The target is a SWIM-type domain-containing protein from Opitutae.

Target sequence: MFSAAKDAMASRAAQAYLNNRIARYGRLQELRIDSRARTMEGTCLLDGERTPITIQVERYEISERDGAKYLTMHRCRCARPWLQNLLRDFVEGRSVELPAWAAAAL

Starting minibinder sequence: NNGAEEERRKMLRTYYKILKFQSDFLKKLHEELKDELSPETLKKLKKLIKEHKDMLEKGEKGEMTVKQAEETMAKFFIFLEEN

Computed backbone of the complex, before any changes:
């Protein structure tokens, strides 16, 4: 009954949270989370740029270790080759600890 | 240090905004679905609405902690997943 609403609210909460943390670099204009498919898509406008960049996470996982929850992004896609390379090299496969609310939302 | 405290305050302002739209959604959910929800789900929803109201009041008074905000935000998503 509430799964679509959960994803919509998760997207709004994550967008607000990320915008607070990335304000020095840009602004996330849109975030879509599909918690059943374990996918995300975000559109970000970087400071100094005129065209937004769309980043797609084709698969994410939530894991637990020692009572803490972690997010791992497995396949990140972007149309800009330099950013695709950065995402592959520094983001894919890395675990990031989540606050409890984010783990519950994803 | 001053940077860590400023970051905490910014995080709490963001968390307050998130709690506020969670609260607005729960109130709308109650208004629209109260006659369609099971008595058990309705009881959980009313409790969650009160918890969000109380936490927002703490935020307005400067008394909300990061942990309190995150716990209340998590209860929202747990409620939606379970019901």
């Amino acid at each position: 009954m509430f799964s679509a609403a959960k994803d919509a609210m998760a997207s709004r909460a994550a967008q607000a949270y990320l915008n607070n943390r990335i304000a020095r670099y840009g602004r996330l204009q849109e975030l879509r989370i599909d918690s059943r498919a374990r996918t995300m898509e975000g559109t970000c406008l970087l400071d100094g740029e005129r065209t937004p960049i769309t980043i797609q996470v084709e698969r994410y996982e939530i894991s637990e270790r020692d009572g803490a929850k972690y997010l791992t992004m497995h396949r990140c896609r972007c149309a800009r080759p330099w950013l695709q390379n950065l995402l592959r090299d520094f983001v894919e496969g890395r675990s990031v600890e989540l606050p409890a609310w984010a783990a519950a939302a994803l | 240090n001053n940077g860590a405290e400023e970051e905490r305050r910014k995080m709490l302002r963001t968390y307050y905004k998130i709690l506020k739209f969670q609260s607005d959604f729960l109130k709308k959910l109650h208004e629209e679905l109260k006659d369609e929800l099971s008595p058990e789900t309705l009881k959980k929803l009313k409790k969650l609405i009160k918890e969000h109201k109380d936490m927002l009041e703490k935020g307005e008074k400067g008394e909300m902690t990061v942990k309190q905000a995150e716990e209340t935000m998590a209860k929202f998503f747990i409620f939606l997943e379970e019901n």

The structures and binding effects here all come from computation, not measurement, and may be mistaken.

We begin by changing Lys27 to Leu in the binder's first helix, where the lysine makes no lasting contact with the target. The mutant is a better predicted binder and becomes the parent, the design we build on and compare against. Leucine doesn't engage the target either, so the contacts offer no explanation. Any benefit may arise within the binder's own fold.

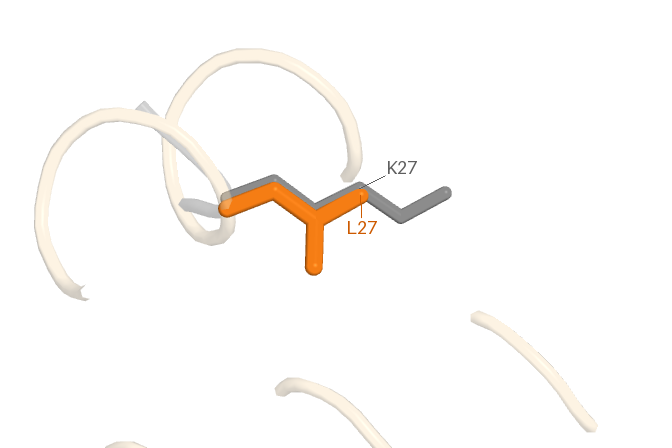
Lys27 to Leu, with no target residue near enough to draw; close-ups show the old side chain in gray, the new one in orange and target residues in blue. Only one of the repeated predictions is pictured each time, with dashes for its possible hydrogen bonds; the description keeps to bonds found in a majority of the models.

Now take Phe21 to Ala, in the same helix. The ring lies against the target's Met9, Arg12 and Ala13. Computed binding hardly moves, and we keep the parent. Alanine reaches only Met9. The binder's Gln22 settles against Met9 too, while its Phe25 leaves Met9 and its Phe79 leaves the target's Phe2. Apparently the phenylalanine at 21 is dispensable.

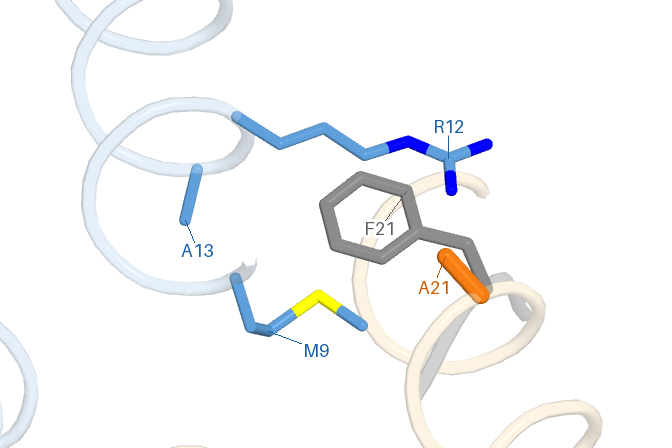
Phe21 to Ala, with target Met9, Arg12 and Ala13.

In the third helix we combine Glu70 to Leu, Phe76 to Tyr, Phe77 to Met and Glu81 to Asp. On the target, Glu70 touches Trp101, both phenylalanines meet Met9, Phe77 also covers Ala10, Ala104 and Ala105, and Glu81 forms a salt bridge with Lys6. This mutant is predicted to bind far worse and is dropped. It cannot be placed reliably on the target. Losing the broad nonpolar cover of Phe77 could matter, but we can't separate the mutations.

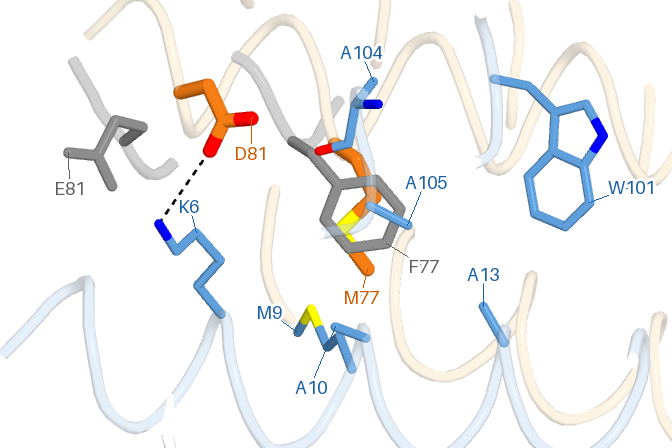
Phe77 to Met and Glu81 to Asp, with target residues including Lys6, Met9, Ala10, Ala104 and Ala105.

Next come Phe21 to His, Gln22 to Met, Ala74 to Trp and Leu80 to Ser. In the parent, Phe21 sits on the target's Met9, Arg12 and Ala13, Gln22 grazes Met9, Ala74 meets Trp101, and Leu80 touches Phe2 and Lys6. Computed binding goes down sharply, so the parent stays. His21 hydrogen-bonds to Arg12, Met22 rests on Met9, and Trp74 adds Ala100. But Ser80 loses Phe2, and the binder's Tyr15 loses both its packing and its hydrogen bond with Trp101. Those losses may outweigh the gains.

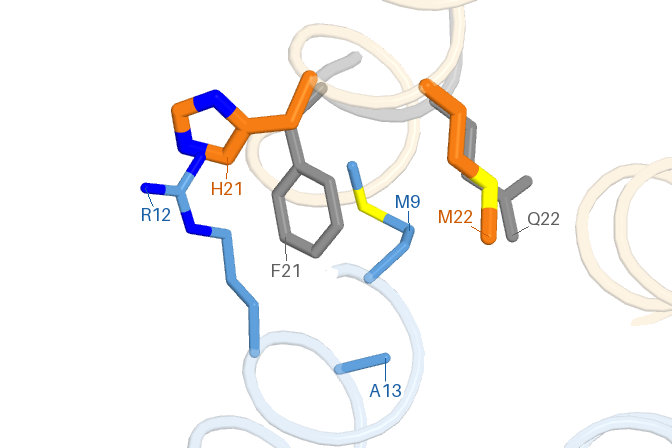
Phe21 to His and Gln22 to Met, with target Met9, Arg12 and Ala13.

Consider Met11 to Trp, Tyr15 to Trp, Phe21 to Trp and Ala74 to Val together. Met11 brushes the target's Asn20 and Arg21, while Tyr15 lies against Tyr17 and Trp101 and hydrogen-bonds to the latter. Phe21 covers Met9, Arg12 and Ala13, and Ala74 touches Trp101. The result is a much poorer predicted binder, which we discard. Trp11 spreads over Tyr17, Asn20 and Arg21, Trp21 keeps Met9 and Arg12, and Val74 adds Ala100. Trp15 still packs but lacks the hydrogen bond, one possible cause among several.

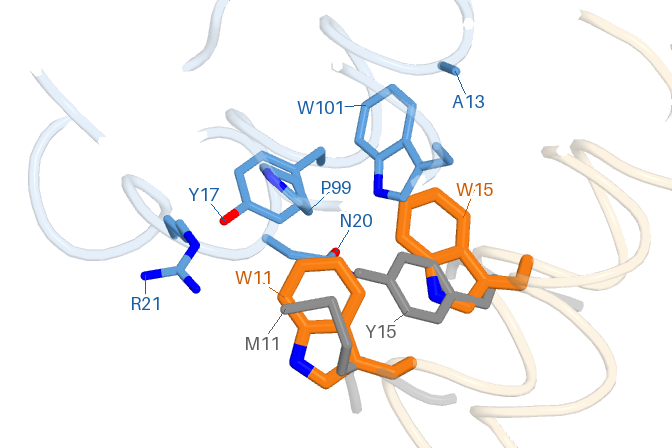
Tyr15 to Trp and Met11 to Trp, with target residues including Tyr17, Asn20, Arg21 and Trp101.

Phe79 to Arg changes a third-helix residue that touches the target's Phe2. By the model, this mutant is far less likely to bind, and we leave it behind. No dependable pose emerges. The Ala21 mutant lost the same contact harmlessly, so I suspect that a charge here disturbs the binder's own packing.

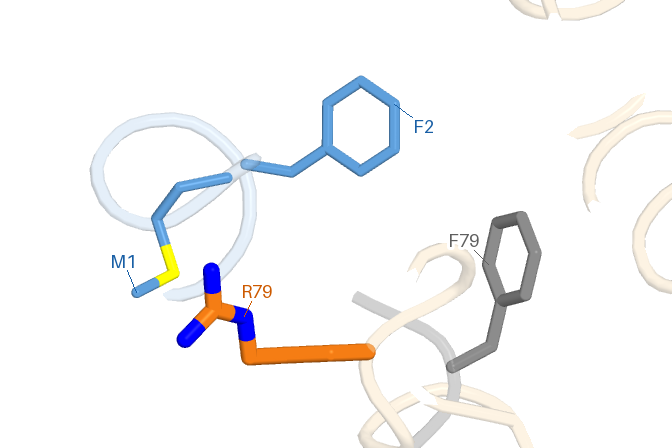
Phe79 to Arg, laid onto the parent's pose, with target Met1 and Phe2.

We turn to Phe21 to Gln, Leu27 to Arg, Met73 to Ile and Ala74 to Glu. Phe21 contacts the target's Met9, Arg12 and Ala13, Leu27 has no regular partner there, and Met73 and Ala74 flank Trp101. Predicted binding is about the same, and the parent stands. Gln21 only skims Met9 and Arg12, and Arg27 stays off the target. Ile73 and Glu74 both keep Trp101, with Glu74 adding Ala100. These positions seem tolerant, although opposing effects could cancel.

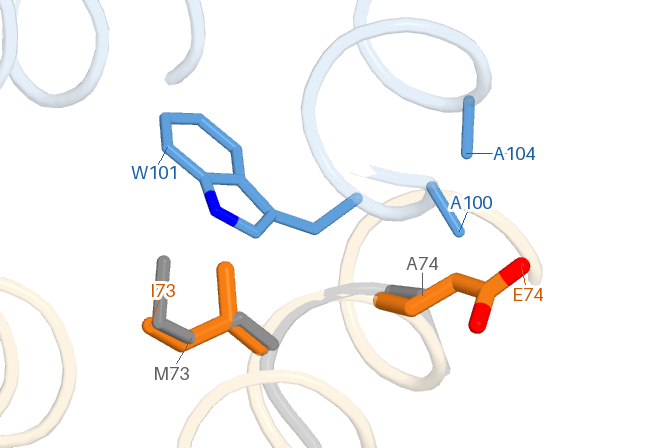
Ala74 to Glu and Met73 to Ile, with target Ala100, Trp101 and Ala104.

Here is Phe21 to Trp by itself, again replacing the ring on the target's Met9, Arg12 and Ala13. Computed binding goes up, and this is our new parent. Tryptophan keeps Met9 and Arg12 and trades Ala13 for Ala16. The binder's Gln22, Phe25 and Phe79 shift contacts just as they did with alanine, so the gain plausibly comes from the larger ring's reach along the target helix. Notice that this mutation was also in a combination that fared badly.

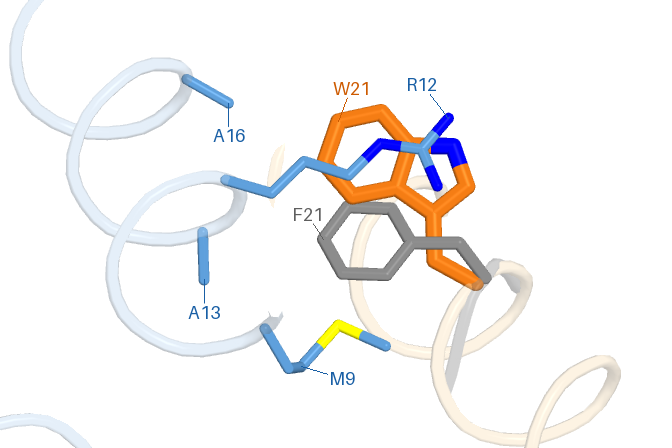
Phe21 to Trp, with target Met9, Arg12, Ala13 and Ala16.

What about Trp21 to Tyr, at the residue now spanning the target's Met9, Arg12 and Ala16? The mutant is predicted to bind worse, so tryptophan stays. Tyrosine holds Met9 and Arg12 but misses Ala16, and the binder's Leu33 slips off the target's Phe2. That fits the idea that the extra reach is useful.

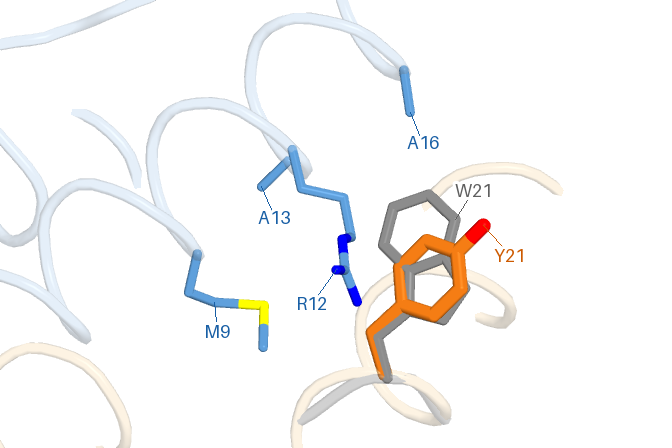
Trp21 to Tyr, with target Met9, Arg12, Ala13 and Ala16.

Met11 to Leu alters a first-helix residue that, in this parent, rests on the target's Tyr17, Asn20 and Arg21. The model sees little difference in binding, and we retain methionine. Leucine touches only Tyr17, and Leu33 again leaves Phe2. The lost contacts probably contribute little.

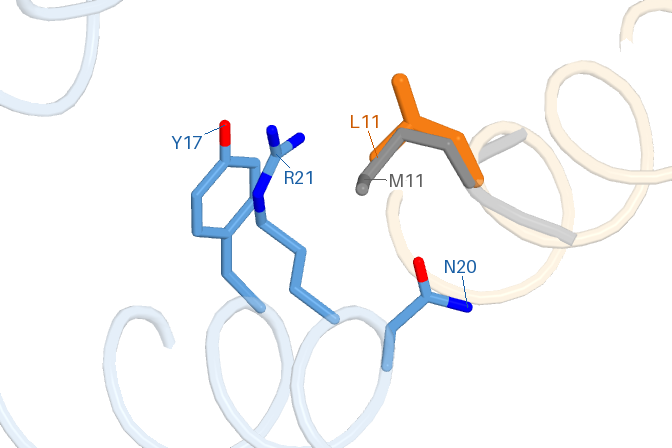
Met11 to Leu, with target Tyr17, Asn20 and Arg21.

Now we combine Thr14 to Val, His30 to Glu, Leu33 to Lys and Glu81 to Arg. Thr14 touches the target's Ala16, His30 has no stable contact, Leu33 meets Phe2, and Glu81 pairs with Lys6. The set is predicted to stabilize the complex, and all of it carries forward. Val14 lies on both Ala16 and Asn20, Glu30 and Lys33 are clear of the target, and Arg81 rests against Lys6 without a salt bridge. Swapping a hydroxyl for a methyl at 14 may suit the nonpolar Ala16, but no mutant isolates that effect.

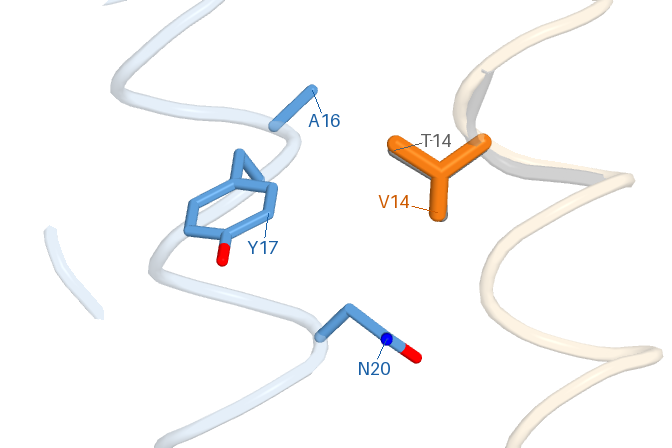
Thr14 to Val, with target Ala16, Tyr17 and Asn20.

Leu37 to Met takes us to a binder loop, where leucine just grazes the target's Phe2. Computed binding is essentially unchanged, as is our parent. Methionine makes the same glancing contact, probably too peripheral to matter.

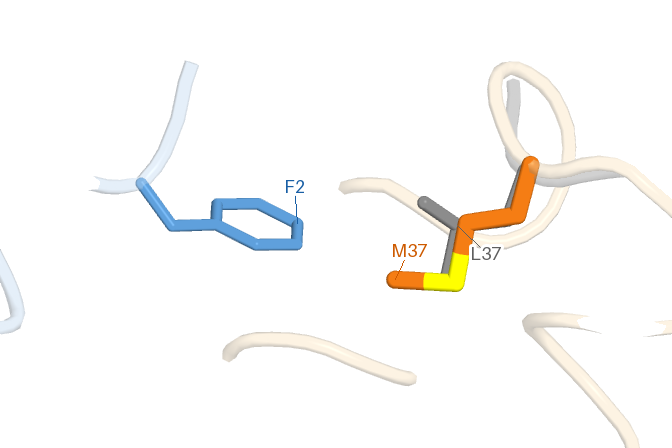
Leu37 to Met, with target Phe2.

Let's look at Tyr15 to Trp alone. The tyrosine nestles against the target's Tyr17 and Trp101, with a hydrogen bond to Trp101. This is a far poorer predicted binder, and tyrosine stays. Tryptophan touches both rings but loses the bond. The binder's Met11 gains Asn20, while Val14 loses it and Trp21 loses Ala16. The site likely needs tyrosine's size and hydroxyl, which could also account for the earlier combination containing Trp15.

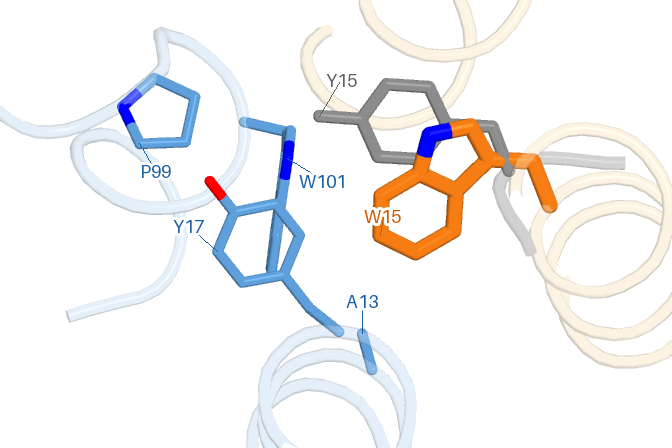
Tyr15 to Trp, with target Ala13, Tyr17, Pro99 and Trp101.

Further along the first helix is Phe25 to Tyr, at a ring that rests on the target's Ala5. The mutant is about as likely to bind, by the model, and isn't adopted. Tyrosine keeps Ala5, and its hydroxyl seems neither to help nor to interfere.

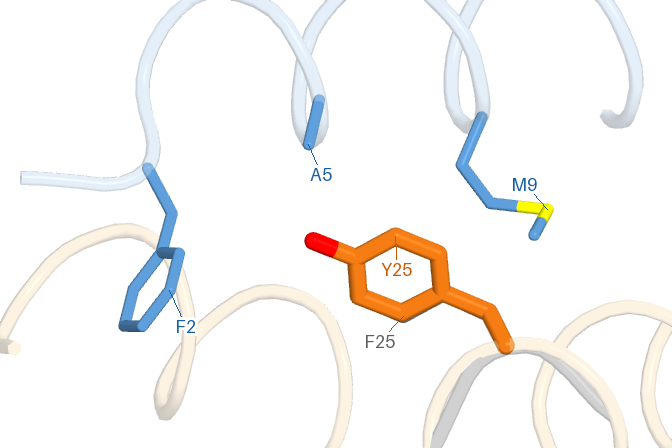
Phe25 to Tyr, with target Phe2, Ala5 and Met9.

Then we have Val14 to Tyr, Trp21 to Thr, Gln22 to Trp and Phe25 to Val. On the target, Val14 meets Ala16 and Asn20, Trp21 spans Met9, Arg12 and Ala16, Gln22 touches Met9, and Phe25 touches Ala5. Computed binding goes down steeply, and we stay with the parent. Trp22 reaches Met9 and Ala13, but Thr21 and Val25 lose hold of the target, Tyr14 keeps only Asn20, and Tyr15 comes away from Tyr17. The new ring apparently can't make up for so much lost packing.

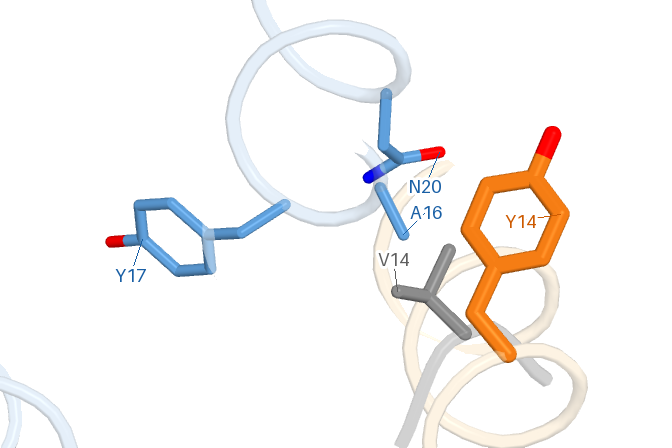
Val14 to Tyr, with target Ala16, Tyr17 and Asn20.

Another mutant joins Met11 to Thr, Ile18 to Tyr, Trp21 to Asp and Leu29 to Trp. The old residues touch, in order, the target's Tyr17, its Ala13, its Met9, Arg12 and Ala16, and its Phe2. This set is predicted to destabilize the complex greatly, and we set it aside. Tyr18 hydrogen-bonds to the backbone of Ala13 and Tyr17 and lies against Ala13, Ala16 and Trp101, while Trp29 keeps Phe2. However, Thr11 disengages, Asp21 scarcely reaches Met9, Val14 loses Ala16, and Arg81 loses Lys6. The new bonds may not repay the lost nonpolar cover.

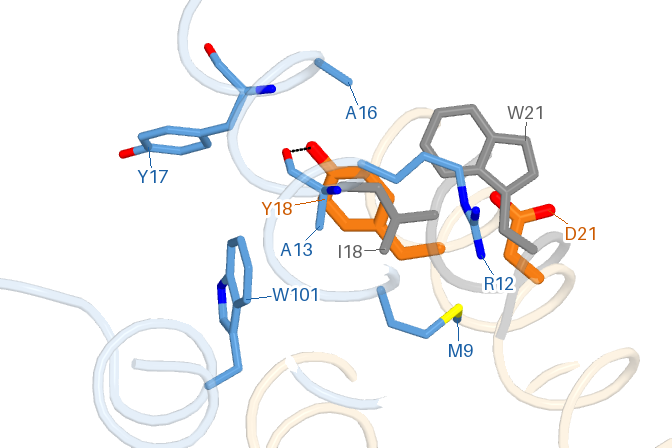
Ile18 to Tyr and Trp21 to Asp, with target Met9, Arg12, Ala13, Ala16, Tyr17 and Trp101.

Now take Val14 to Ile, Leu80 to Met, Arg81 to Phe and Asn83 to Tyr. Val14 contacts the target's Ala16 and Asn20, Leu80 contacts Phe2 and Lys6, Arg81 meets Lys6, and Asn83, at the chain's end, meets Phe2. The mutant is predicted to bind much worse and isn't kept. Ile14 and Tyr83 preserve their partners, but Met80 trades Phe2 for Ala5, and Phe81 hardly reaches Lys6. Either shift could contribute.

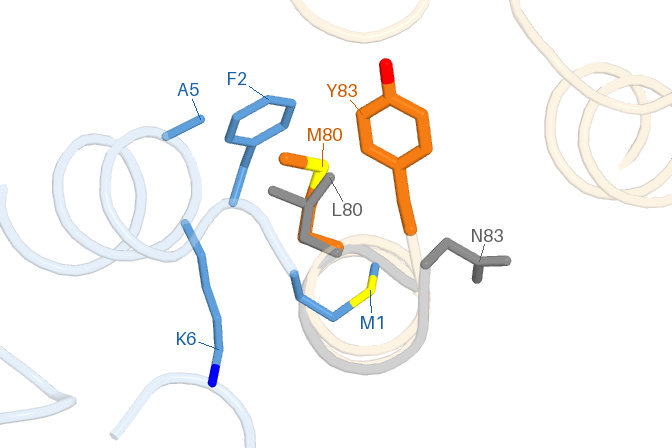
Leu80 to Met and Asn83 to Tyr, with target Met1, Phe2, Ala5 and Lys6.

Leu80 to Lys changes only the residue lying against the target's Phe2 and Lys6. Computed binding goes down, so leucine stays. Lysine keeps Lys6 and trades Phe2 for Ala5, bringing like charges together. Serine and methionine here also lost Phe2, which suggests that leucine's branched, nonpolar shape suits that ring.

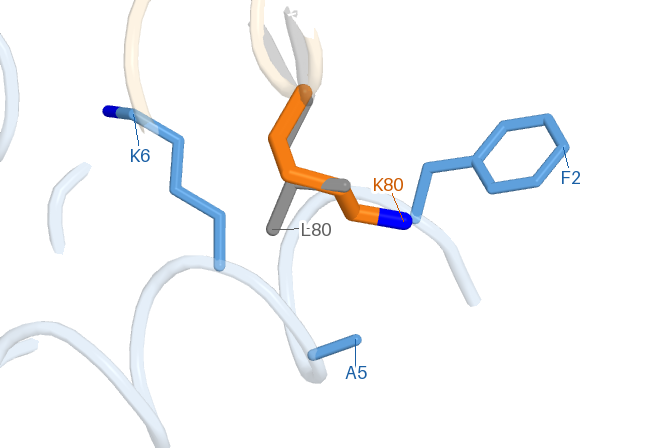
Leu80 to Lys, with target Phe2, Ala5 and Lys6.

The best design overall carries Thr14 to Val, Phe21 to Trp, Lys27 to Leu, His30 to Glu, Leu33 to Lys and Glu81 to Arg. It is a far better predicted binder than the start, and its interface is modelled with confidence.

Final sequence: NNGAEEERRKMLRVYYKILKWQSDFLLKLEEEKKDELSPETLKKLKKLIKEHKDMLEKGEKGEMTVKQAEETMAKFFIFLREN

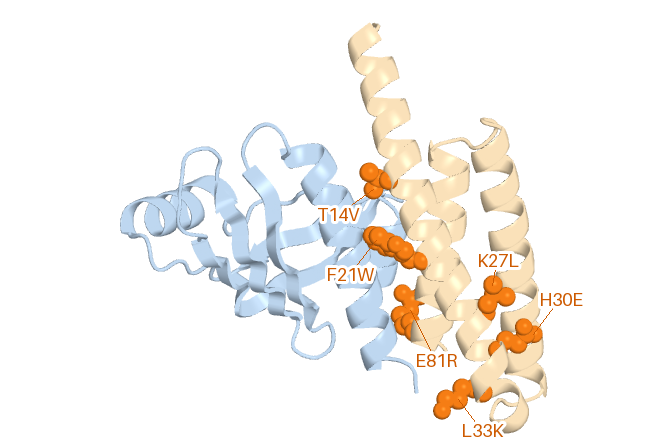
The final complex, with the target in pale blue, the binder in pale orange and side chains that differ from the start as orange spheres.

So what does this target want? The predictions favor a largely nonpolar face on the binder's first and third helices. The clearest preferences are Tyr15, hydrogen-bonded to the target's Trp101 and packed against Tyr17; Trp21, stretching across Met9, Arg12 and Ala16; and Leu80, against Phe2 and Lys6. Around them, the best design places the binder's Val14 and Ile18 on target alanines, Phe76 and Phe77 on Met9, and Leu29 on Phe2, though none of these was changed alone. Away from the interface, the model prefers leucine to lysine at 27.

Binder positions 11, 25 and 37 appear to accept similar side chains, and the salt bridge from 81 seems dispensable. The predictions argue against tryptophan at 15, arginine at 79, lysine at 80 and giving up the tryptophan at 21. They also disfavor combinations that win new contacts at the cost of this established packing.